Tuning a minibinder against a Burkholderiales IrrE N-terminal-like domain protein

The chemical problem at this site is that greasy and charged side chains lie close together on a mostly helical surface. Leucines, valines and aromatic rings share it with several arginines, so a binder has to cover nonpolar surface without paying too much to strip water from polar groups. The target was an IrrE N-terminal-like domain-containing protein from Burkholderiales, possibly just one domain of it, and the binder was a 64-residue minibinder.

Target sequence: MMHAFRALPMKRAEIRVVAHNLRRSLGLEGRLWFPVLQLVEHAFPRLDKKYHFEVAEYDELGDSHGLTERDGDSVCIKIREDIYDRAYADEGRDRGTVAHEAGHYLLHARSPALHRHFGGELKSYEDPEWQAKAFQGELLVPKHLVVGMSAVDVTRECGVSYDAAEYQLKPYAAGK

Starting binder: MPFFSDLSPEERDRRLENIMRWFEQGQITRFLAELFIRILIETGDEEQKERFRRALEEVKRRRR

This is the structural model for those sequences.
């Protein structure tokens, strides 16, 4: 896990560029439903030989739903087994957890942390947890495709939780 | 699941151009640029794959 360190600054619009380019490169820019579990479990290992994906037992992760670990050049996304099972069954909240860890892999795991944060307020655009959550939303709820959709429609069509749909539509309605 | 079922060679080339531009402008990291190019290599035809491999090597060597 990479929280507690300052990340390279990235605002929401810059994170959207990353999510959009990922969708475009995979041929999915016109698809509402993004196969995020397939991405982390099957695509990333083919694209990065030092990347691994593991389904972890509850005893290993405890209260953590997932994490992204770096060991030298190797990176591993671990998803707790109950979360994995629900994401595999298309549950939106659990698919969000997987997207969150994909965000840590894509944005943080191959980049050095800039420096340890000491006591001051961490701006959101430097906060790795904020960035990963923004990436989760931008990847799973593509701004250009959800224009005019309700939170109920987004929940159904994008395969996210209702809370995640509301959360992501709010900045979109404000032009962000 | 198929990721690239009906992209034209022209669309793949445009995506490479965009990736290279974002990388040169500092909008994505070297790692992301390499990853996105590897996706294009996995799905391109044989002529495009060679062009994409050369672009990948350029990203590995280039300073931004």
């Amino acid at each position: 896990m990479m929280h507690a360190f300052r990340a390279l600054p990235m605002k929401r619009a810059e994170i959207r560029v990353v999510a959009h380019n990922l969708r475009r490169s995979l041929g999915l820019e016109g698809r509402l439903w993004f196969p995020v579990l397939q991405l982390v479990e099957h695509a990333f290992p083919r694209l990065d030989k030092k990347y691994h994906f593991e389904v972890a037992e509850y005893d290993e992760l405890g209260d953590s739903h997932g994490l992204t670990e770096r060991d030298g050049d190797s990176v591993c996304i671990k998803i707790r087994e109950d979360i994995y099972d629900r994401a595999y069954a298309d549950e939106g909240r659990d698919r969000g957890t997987v997207a969150h860890e994909a965000g840590h892999y894509l944005l943080h795991a191959r980049s050095p942390a800039l420096h340890r944060h000491f006591g001051g307020e961490l701006k959101s655009y430097e906060d790795p947890e904020w960035q990963a959550k923004a990436f989760q939303g931008e990847l799973l709820v593509p701004k250009h495709l959800v224009v005019g959709m309700s939170a109920v429609d987004v929940t159904r069509e994008c395969g996210v939780s209702y809370d995640a749909a509301e959360y992501q539509l709010k900045p979109y309605a404000a032009g962000k | 699941m198929p990721f690239f079922s009906d992209l034209s060679p022209e669309e793949r080339d445009r995506r490479l151009e965009n990736i290279m531009r974002w990388f040169e402008q500092g909008q994505i990291t070297r790692f992301l640029a390499e990853l996105f190019i590897r996706i294009l290599i996995e799905t391109g035809d044989e002529e495009q794959k060679e062009r994409f491999r050369r672009a990948l090597e350029e990203v590995k060597r280039r300073r931004r």

Every structure and change in binding described here was predicted, not measured. Each mutant was built on, and compared with, the best design so far, which I call the template. Edited positions always belong to the binder, and the residues they touched belong to the target.

1. R38K changed an arginine in the binder's second helix that rested against target L47. The binder ended up with about the same predicted binding, and the template stayed. Lysine still reached L47, probably because both residues offer a long aliphatic stem beneath their charge.

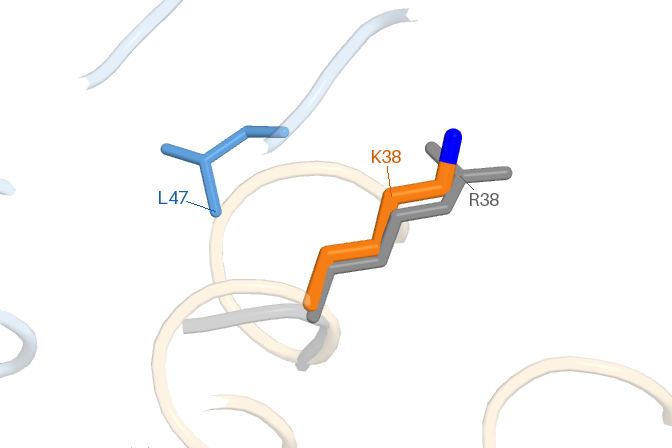
R38K beside target L47, with the old side chain gray, the new one orange and the target residue blue. In every panel, a dashed line is a polar contact in that particular model; the text follows the consensus of the predictions, so the two can differ.

2. L7F/I39E altered a loop leucine with no steady target contact and a second-helix isoleucine lying against S25, L26 and L47. The binder carrying them was predicted to underperform the template by a wide margin and was dropped. No reliable pose emerged. A carboxylate facing two leucines seems the likeliest cause, though the edits were not separated.

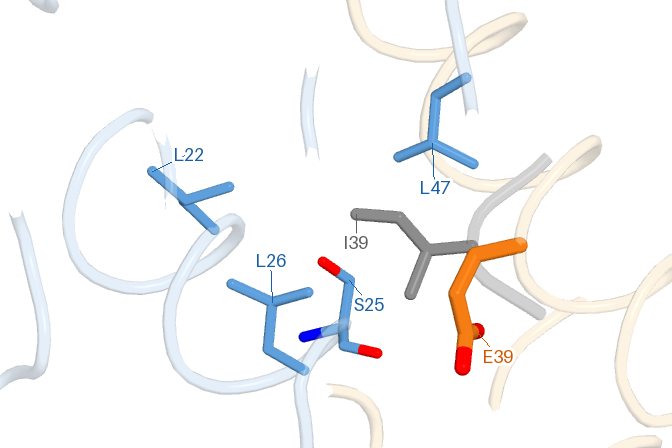
I39E with target L22, S25, L26 and L47.

3. F3M replaced a ring in the binder's N-terminal loop that touched L26, L28 and Q38. Its computed binding was judged equivalent, so the template was unchanged. Methionine met L26, P35, Q38 and L39. Binder S5 gained a backbone hydrogen bond to target L26 and a contact with G27, while binder E11 formed a salt bridge with target R24. A flexible hydrophobe could apparently stand in for the ring, with no net benefit from the extra contacts.

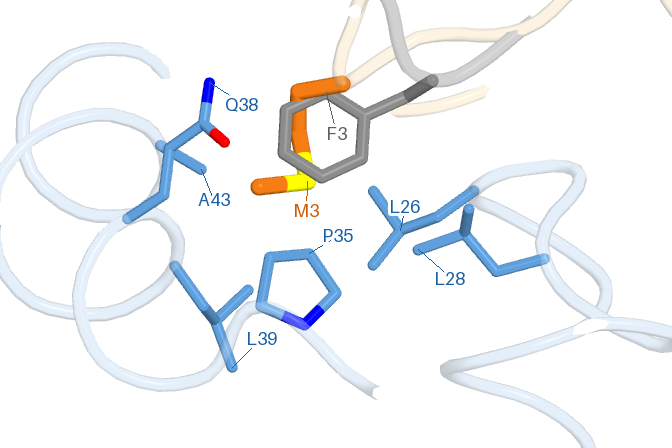
F3M among target L26, L28, P35, Q38 and L39.

4. M1L/F31I changed the first residue, which had no steady partner, and a second-helix ring lying on Y105, L106 and R110. Where these edits were made, predicted affinity fell sharply, and neither was kept. The complex could not be modelled with confidence. Isoleucine branches right beside the backbone and may fit poorly at position 31, but this pair alone could not assign the blame.

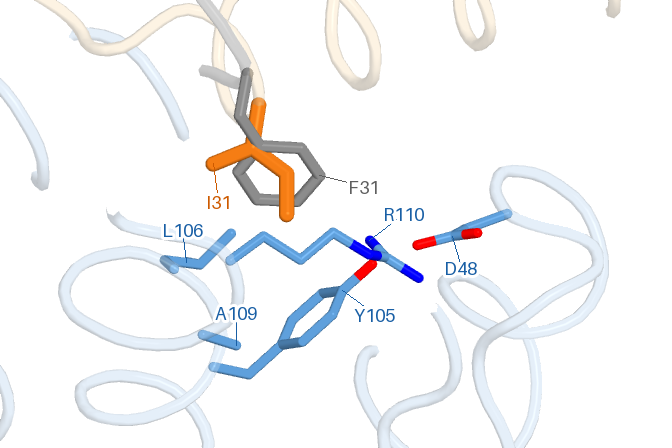
F31I near target D48, Y105, L106 and R110.

5. D6S removed a charge from a loop position with no lasting target contact. The edit was predicted to leave the binder better able to bind, and this mutant became the template. Serine made no steady contact either, but binder F4 now reached target R46. The benefit was presumably indirect, perhaps through the way the loop sat.

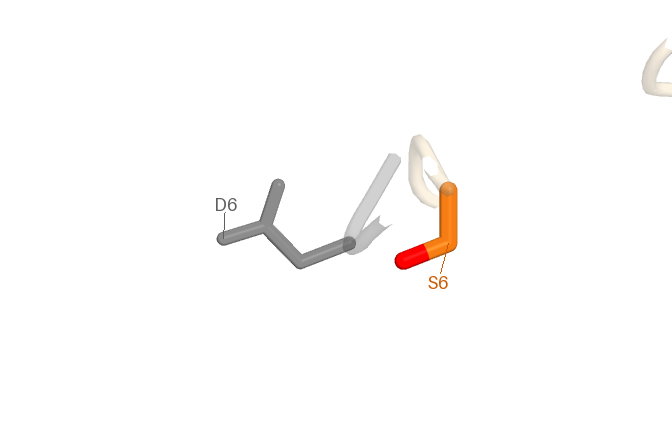
D6S, with the old binder laid onto the new pose and no target residue close enough to draw.

6. F36S/E42Y changed two second-helix residues, a phenylalanine against N21 and L22 and a glutamate salt-bridged to R46. As for this pair, modelled binding ended up far worse, and it was discarded. Serine held no steady contact, while tyrosine hydrogen-bonded to R46. Binder F4 also lost target R46, and binder L32 lost target L106. Uncovering the surface beneath the F36 ring was probably costly, and the missing salt bridge may have contributed.

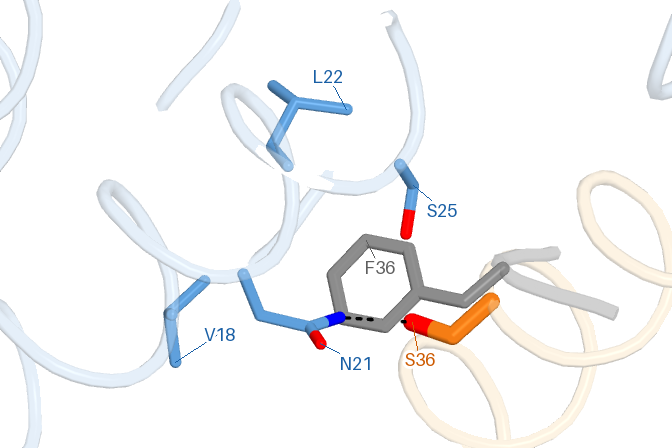
F36S with target V18, N21, L22 and S25.

7. E11H replaced a first-helix glutamate that sat near the like charge of target E29. This mutant fell far short of the template in predicted binding and was set aside. Histidine found no steady partner. In the binder's loop, F4 gained target A43 and L7 gained G27, while F3 lost L28. Removing a repulsion might have been expected to help, and these contacts do not explain the loss.

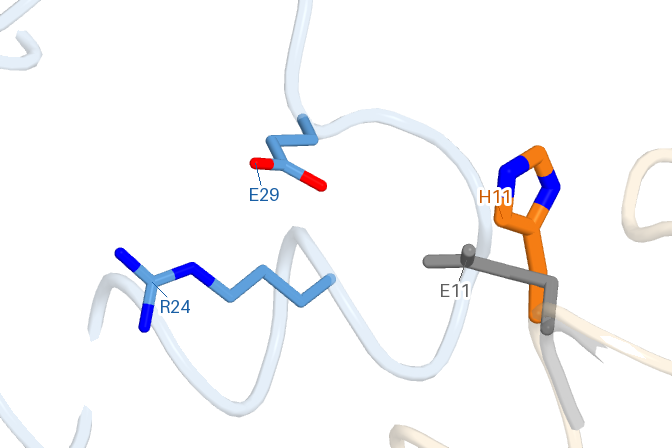
E11H near target R24 and E29.

8. F31Y added a hydroxyl to the ring that contacted Y105, L106 and R110. Against the template, its computed binding was judged far worse, so phenylalanine stayed. Tyrosine hydrogen-bonded to D48 and Y105 and still lay against Y105 and R110, but no longer against L106. The new bonds may not have repaid the cost of desolvating the hydroxyl and drawing the ring off the leucine.

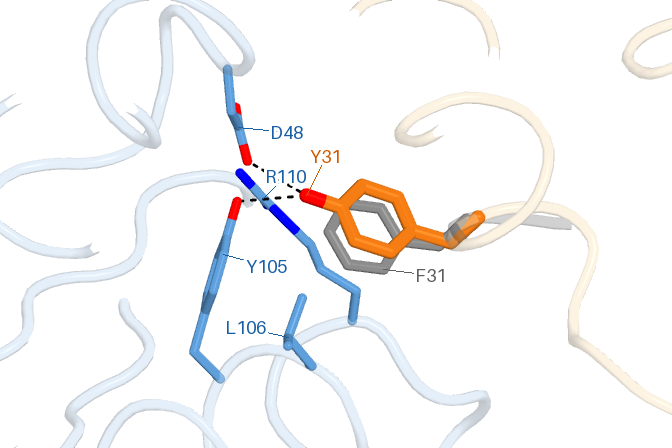
F31Y with target D48, Y105, L106 and R110.

9. W22L shrank a first-helix tryptophan that, in the template, leaned on N21. With this edit, predicted affinity climbed steeply, and the mutant became the template. Leucine touched both V17 and N21. Binder N18 gained a hydrogen bond to target N21 and binder L7 reached G27, although binder F4 left R46. The smaller side chain plausibly let the helix settle more snugly against the target.

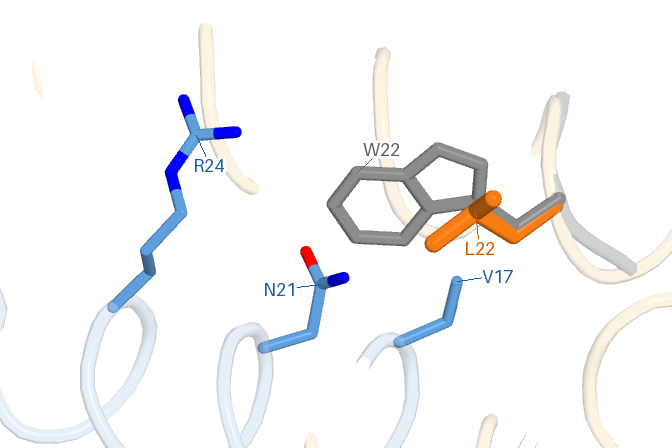
W22L beside target V17, N21 and R24.

10. F3L replaced the loop phenylalanine, which by then touched L26, P35 and Q38. The binder was expected to be about as able to bind as before, and the edit was not carried forward. Leucine kept those partners and added L39, while binder S5 made a backbone hydrogen bond to target L26. As with methionine, nonpolar bulk seemed sufficient here.

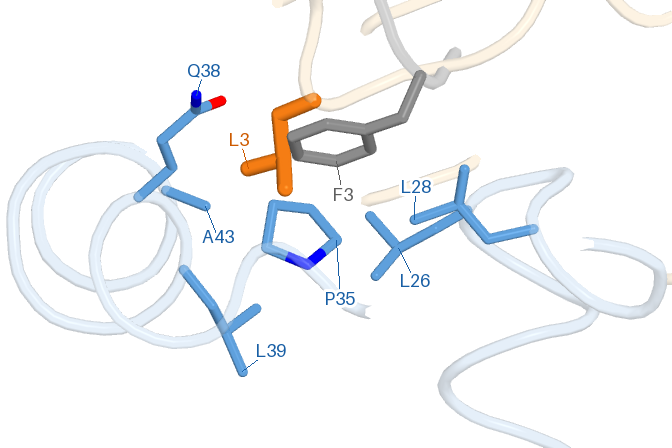
F3L among target L26, P35, Q38 and L39.

11. M1L/R15T changed the terminal methionine, now against A43, and a first-helix arginine. That arginine formed a salt bridge with E29 and hydrogen-bonded to the backbone of R24, but also lay against R24 and near its positive charge. The binder ended up with better predicted binding, and both edits entered the template. L1 only grazed target R46, T15 rested on target S25, and binder N18 gained contact with R24. Relief of repulsion between the arginines is a reasonable explanation, though neither edit was tested alone.

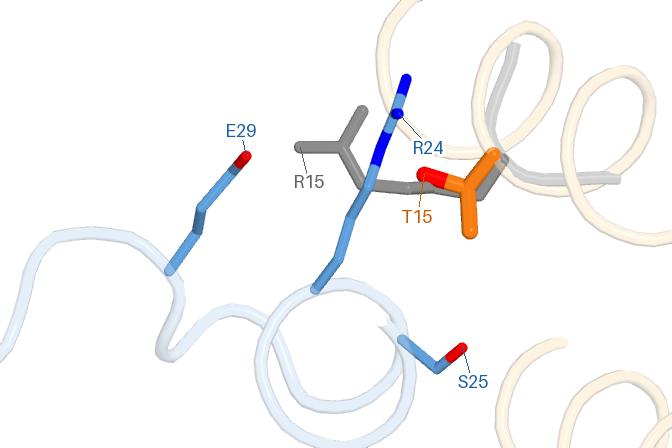
R15T with target R24, S25 and E29.

12. Q27L/L35F/F36V altered a loop glutamine that brushed V17, a second-helix leucine on L47, and the ring on N21 and L22. The binder carrying all three was predicted to underperform the template badly and was rejected. The new leucine met target E14, and F35 spread across L22, F44, L47 and L106, but V36 scarcely reached S25. Contacts also shifted along the N-terminal loop and first helix. As in mutant 6, a large loss accompanied a smaller residue at 36, suggesting that the ring mattered and that a new one next door could not replace it.

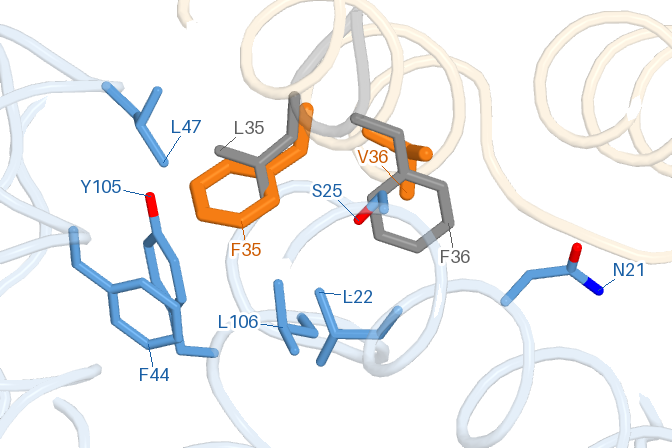
L35F/F36V with target N21, L22, S25, F44, L47 and L106.

13. F4I/I39E changed a loop ring touching L26 and A43, along with the isoleucine on S25, L26 and L47. Its computed binding was judged far worse, and the template stood. There was no trustworthy pose to inspect. Both mutants containing I39E had now fared alike, which pointed toward a penalty for burying charge there, without clearing F4I.

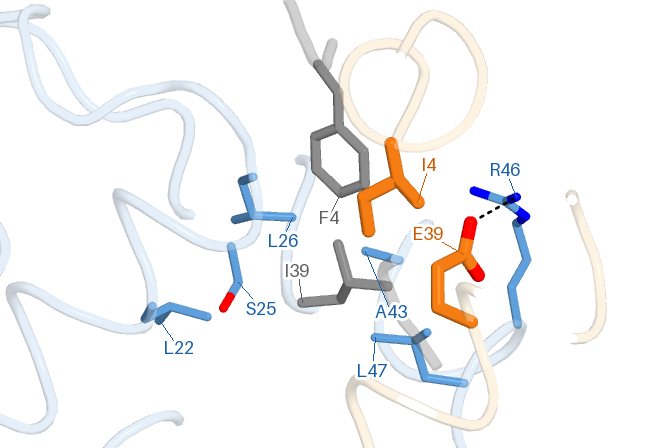
F4I/I39E with target S25, L26, A43 and L47.

14. S5G/L32Q/D45T changed a loop serine that skimmed L26, G27 and L28, a second-helix leucine on V18 and L106, and a loop aspartate without a steady partner. Predicted affinity climbed, and all three edits joined the template. G5 made a backbone-to-backbone hydrogen bond with target L26. Q32 kept V18 and hydrogen-bonded to the backbone of L106, while T45 had no steady contact. Binder F4 gained target P35, Q38 and L39 as binder F3 gave up P35, L39 and A43. Glycine may have freed the loop to repack, and glutamine may have added a polar anchor, but their shares are unknown.

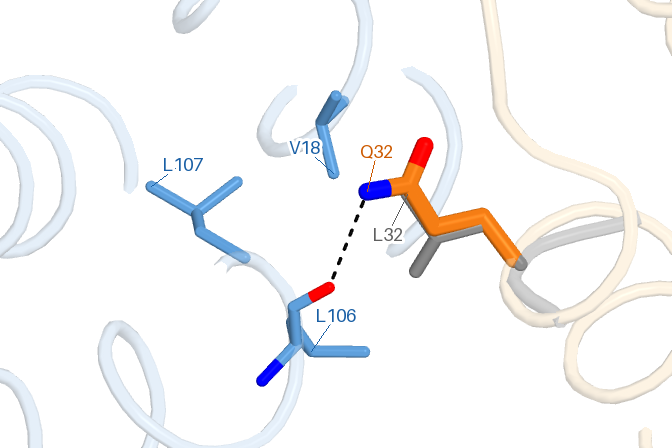
L32Q beside target V18, L106 and L107.

15. N18V/I39V replaced a first-helix asparagine that hydrogen-bonded to N21 and touched R24, and shortened the isoleucine on S25, L26 and L47. The pair was predicted to leave binding about the same and was not adopted. V18 of the binder kept R24 but lost the hydrogen bond, and V39 retained the isoleucine's partners. Binder T15 traded its hydrogen bond to R24 for contact with S25, and binder R38 bonded to the backbone of L47. Position 39 apparently tolerated a smaller side chain that stayed nonpolar.

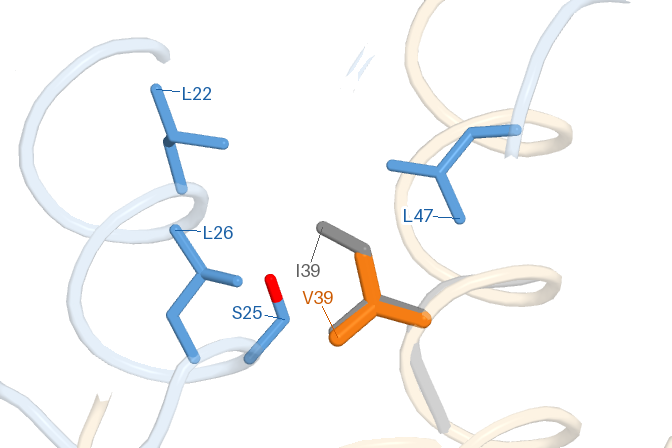
I39V with target L22, S25, L26 and L47.

16. R38W/E42Y put aromatics in place of the arginine on L47 and the glutamate paired with R46. Modelled binding ended up about where it had been, so the template remained. Tryptophan made only glancing contact with L47, and tyrosine lay against R46. The salt bridge thus seemed replaceable, which strengthened the suspicion that F36S drove the loss in mutant 6.

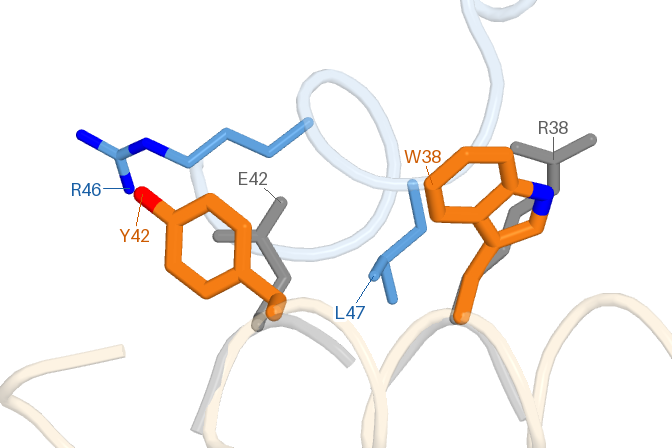
R38W/E42Y beside target R46 and L47.

17. N18D/F31L/R38H changed the asparagine at N21 and R24, the ring on Y105, L106 and R110, and the arginine on L47. This binder roughly matched the template in predicted binding and did not replace it. D18 formed a salt bridge with R24, L31 touched only Y105, and H38 kept L47. Among other shifts, binder L35 moved from target F44 to Y105. Leucine may suit position 31 better than isoleucine or tyrosine, although the new salt bridge could have masked a cost.

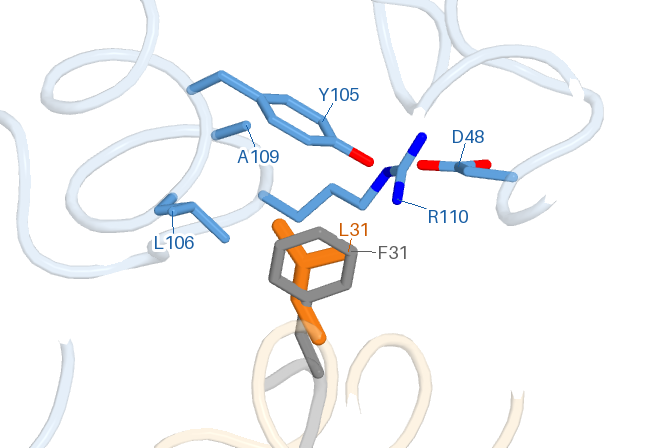
F31L near target D48, Y105, L106 and R110.

The best design overall was mutant 14, carrying M1L/S5G/D6S/R15T/W22L/L32Q/D45T. It was predicted to bind far better than the starting binder, and its interface was modelled with confidence.

Final binder: LPFFGSLSPEERDRTLENIMRLFEQGQITRFQAELFIRILIETGTEEQKERFRRALEEVKRRRR

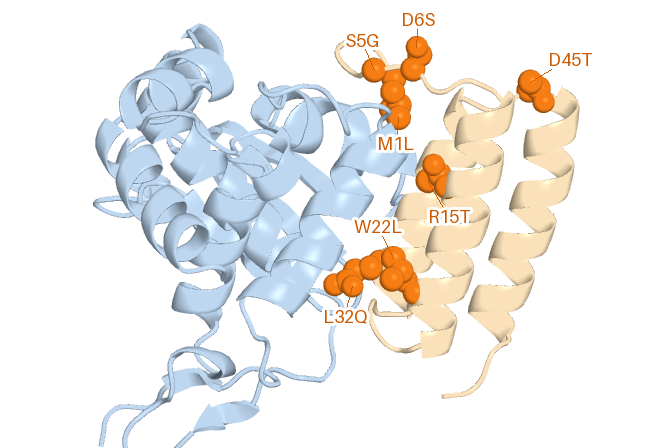
The final complex, with the target pale blue, the binder pale orange and side chains that differ from the start as orange spheres.

The predictions favored a largely nonpolar face on the binder's second helix: F31 on target Y105, L106 and R110, L35 on F44 and L47, F36 on N21 and L22, and I39 on S25, L26 and L47. Position 36 appeared to need its bulk, 39 a hydrophobe such as isoleucine or valine, and 31 phenylalanine or possibly leucine. On the first helix, leucine in place of tryptophan at 22 gave the clearest gain from a single edit.

In the N-terminal loop, the favored design spread F4 over target L26, L28, P35, Q38, L39 and A43. Position 3 accepted phenylalanine, methionine or leucine, and serine was preferred to aspartate at 6. G5 and Q32, both bonded to the target's backbone, were favored within combined edits, as was a neutral T15 beside target R24. Binder positions 18, 38 and 42 were more forgiving.

The predictions argued against tyrosine at 31 and histidine at 11 and, on evidence from combined edits, against glutamate at 39, small residues at 36 and isoleucine at 31. New hydrogen bonds or extra contacts did not by themselves mean better predicted binding.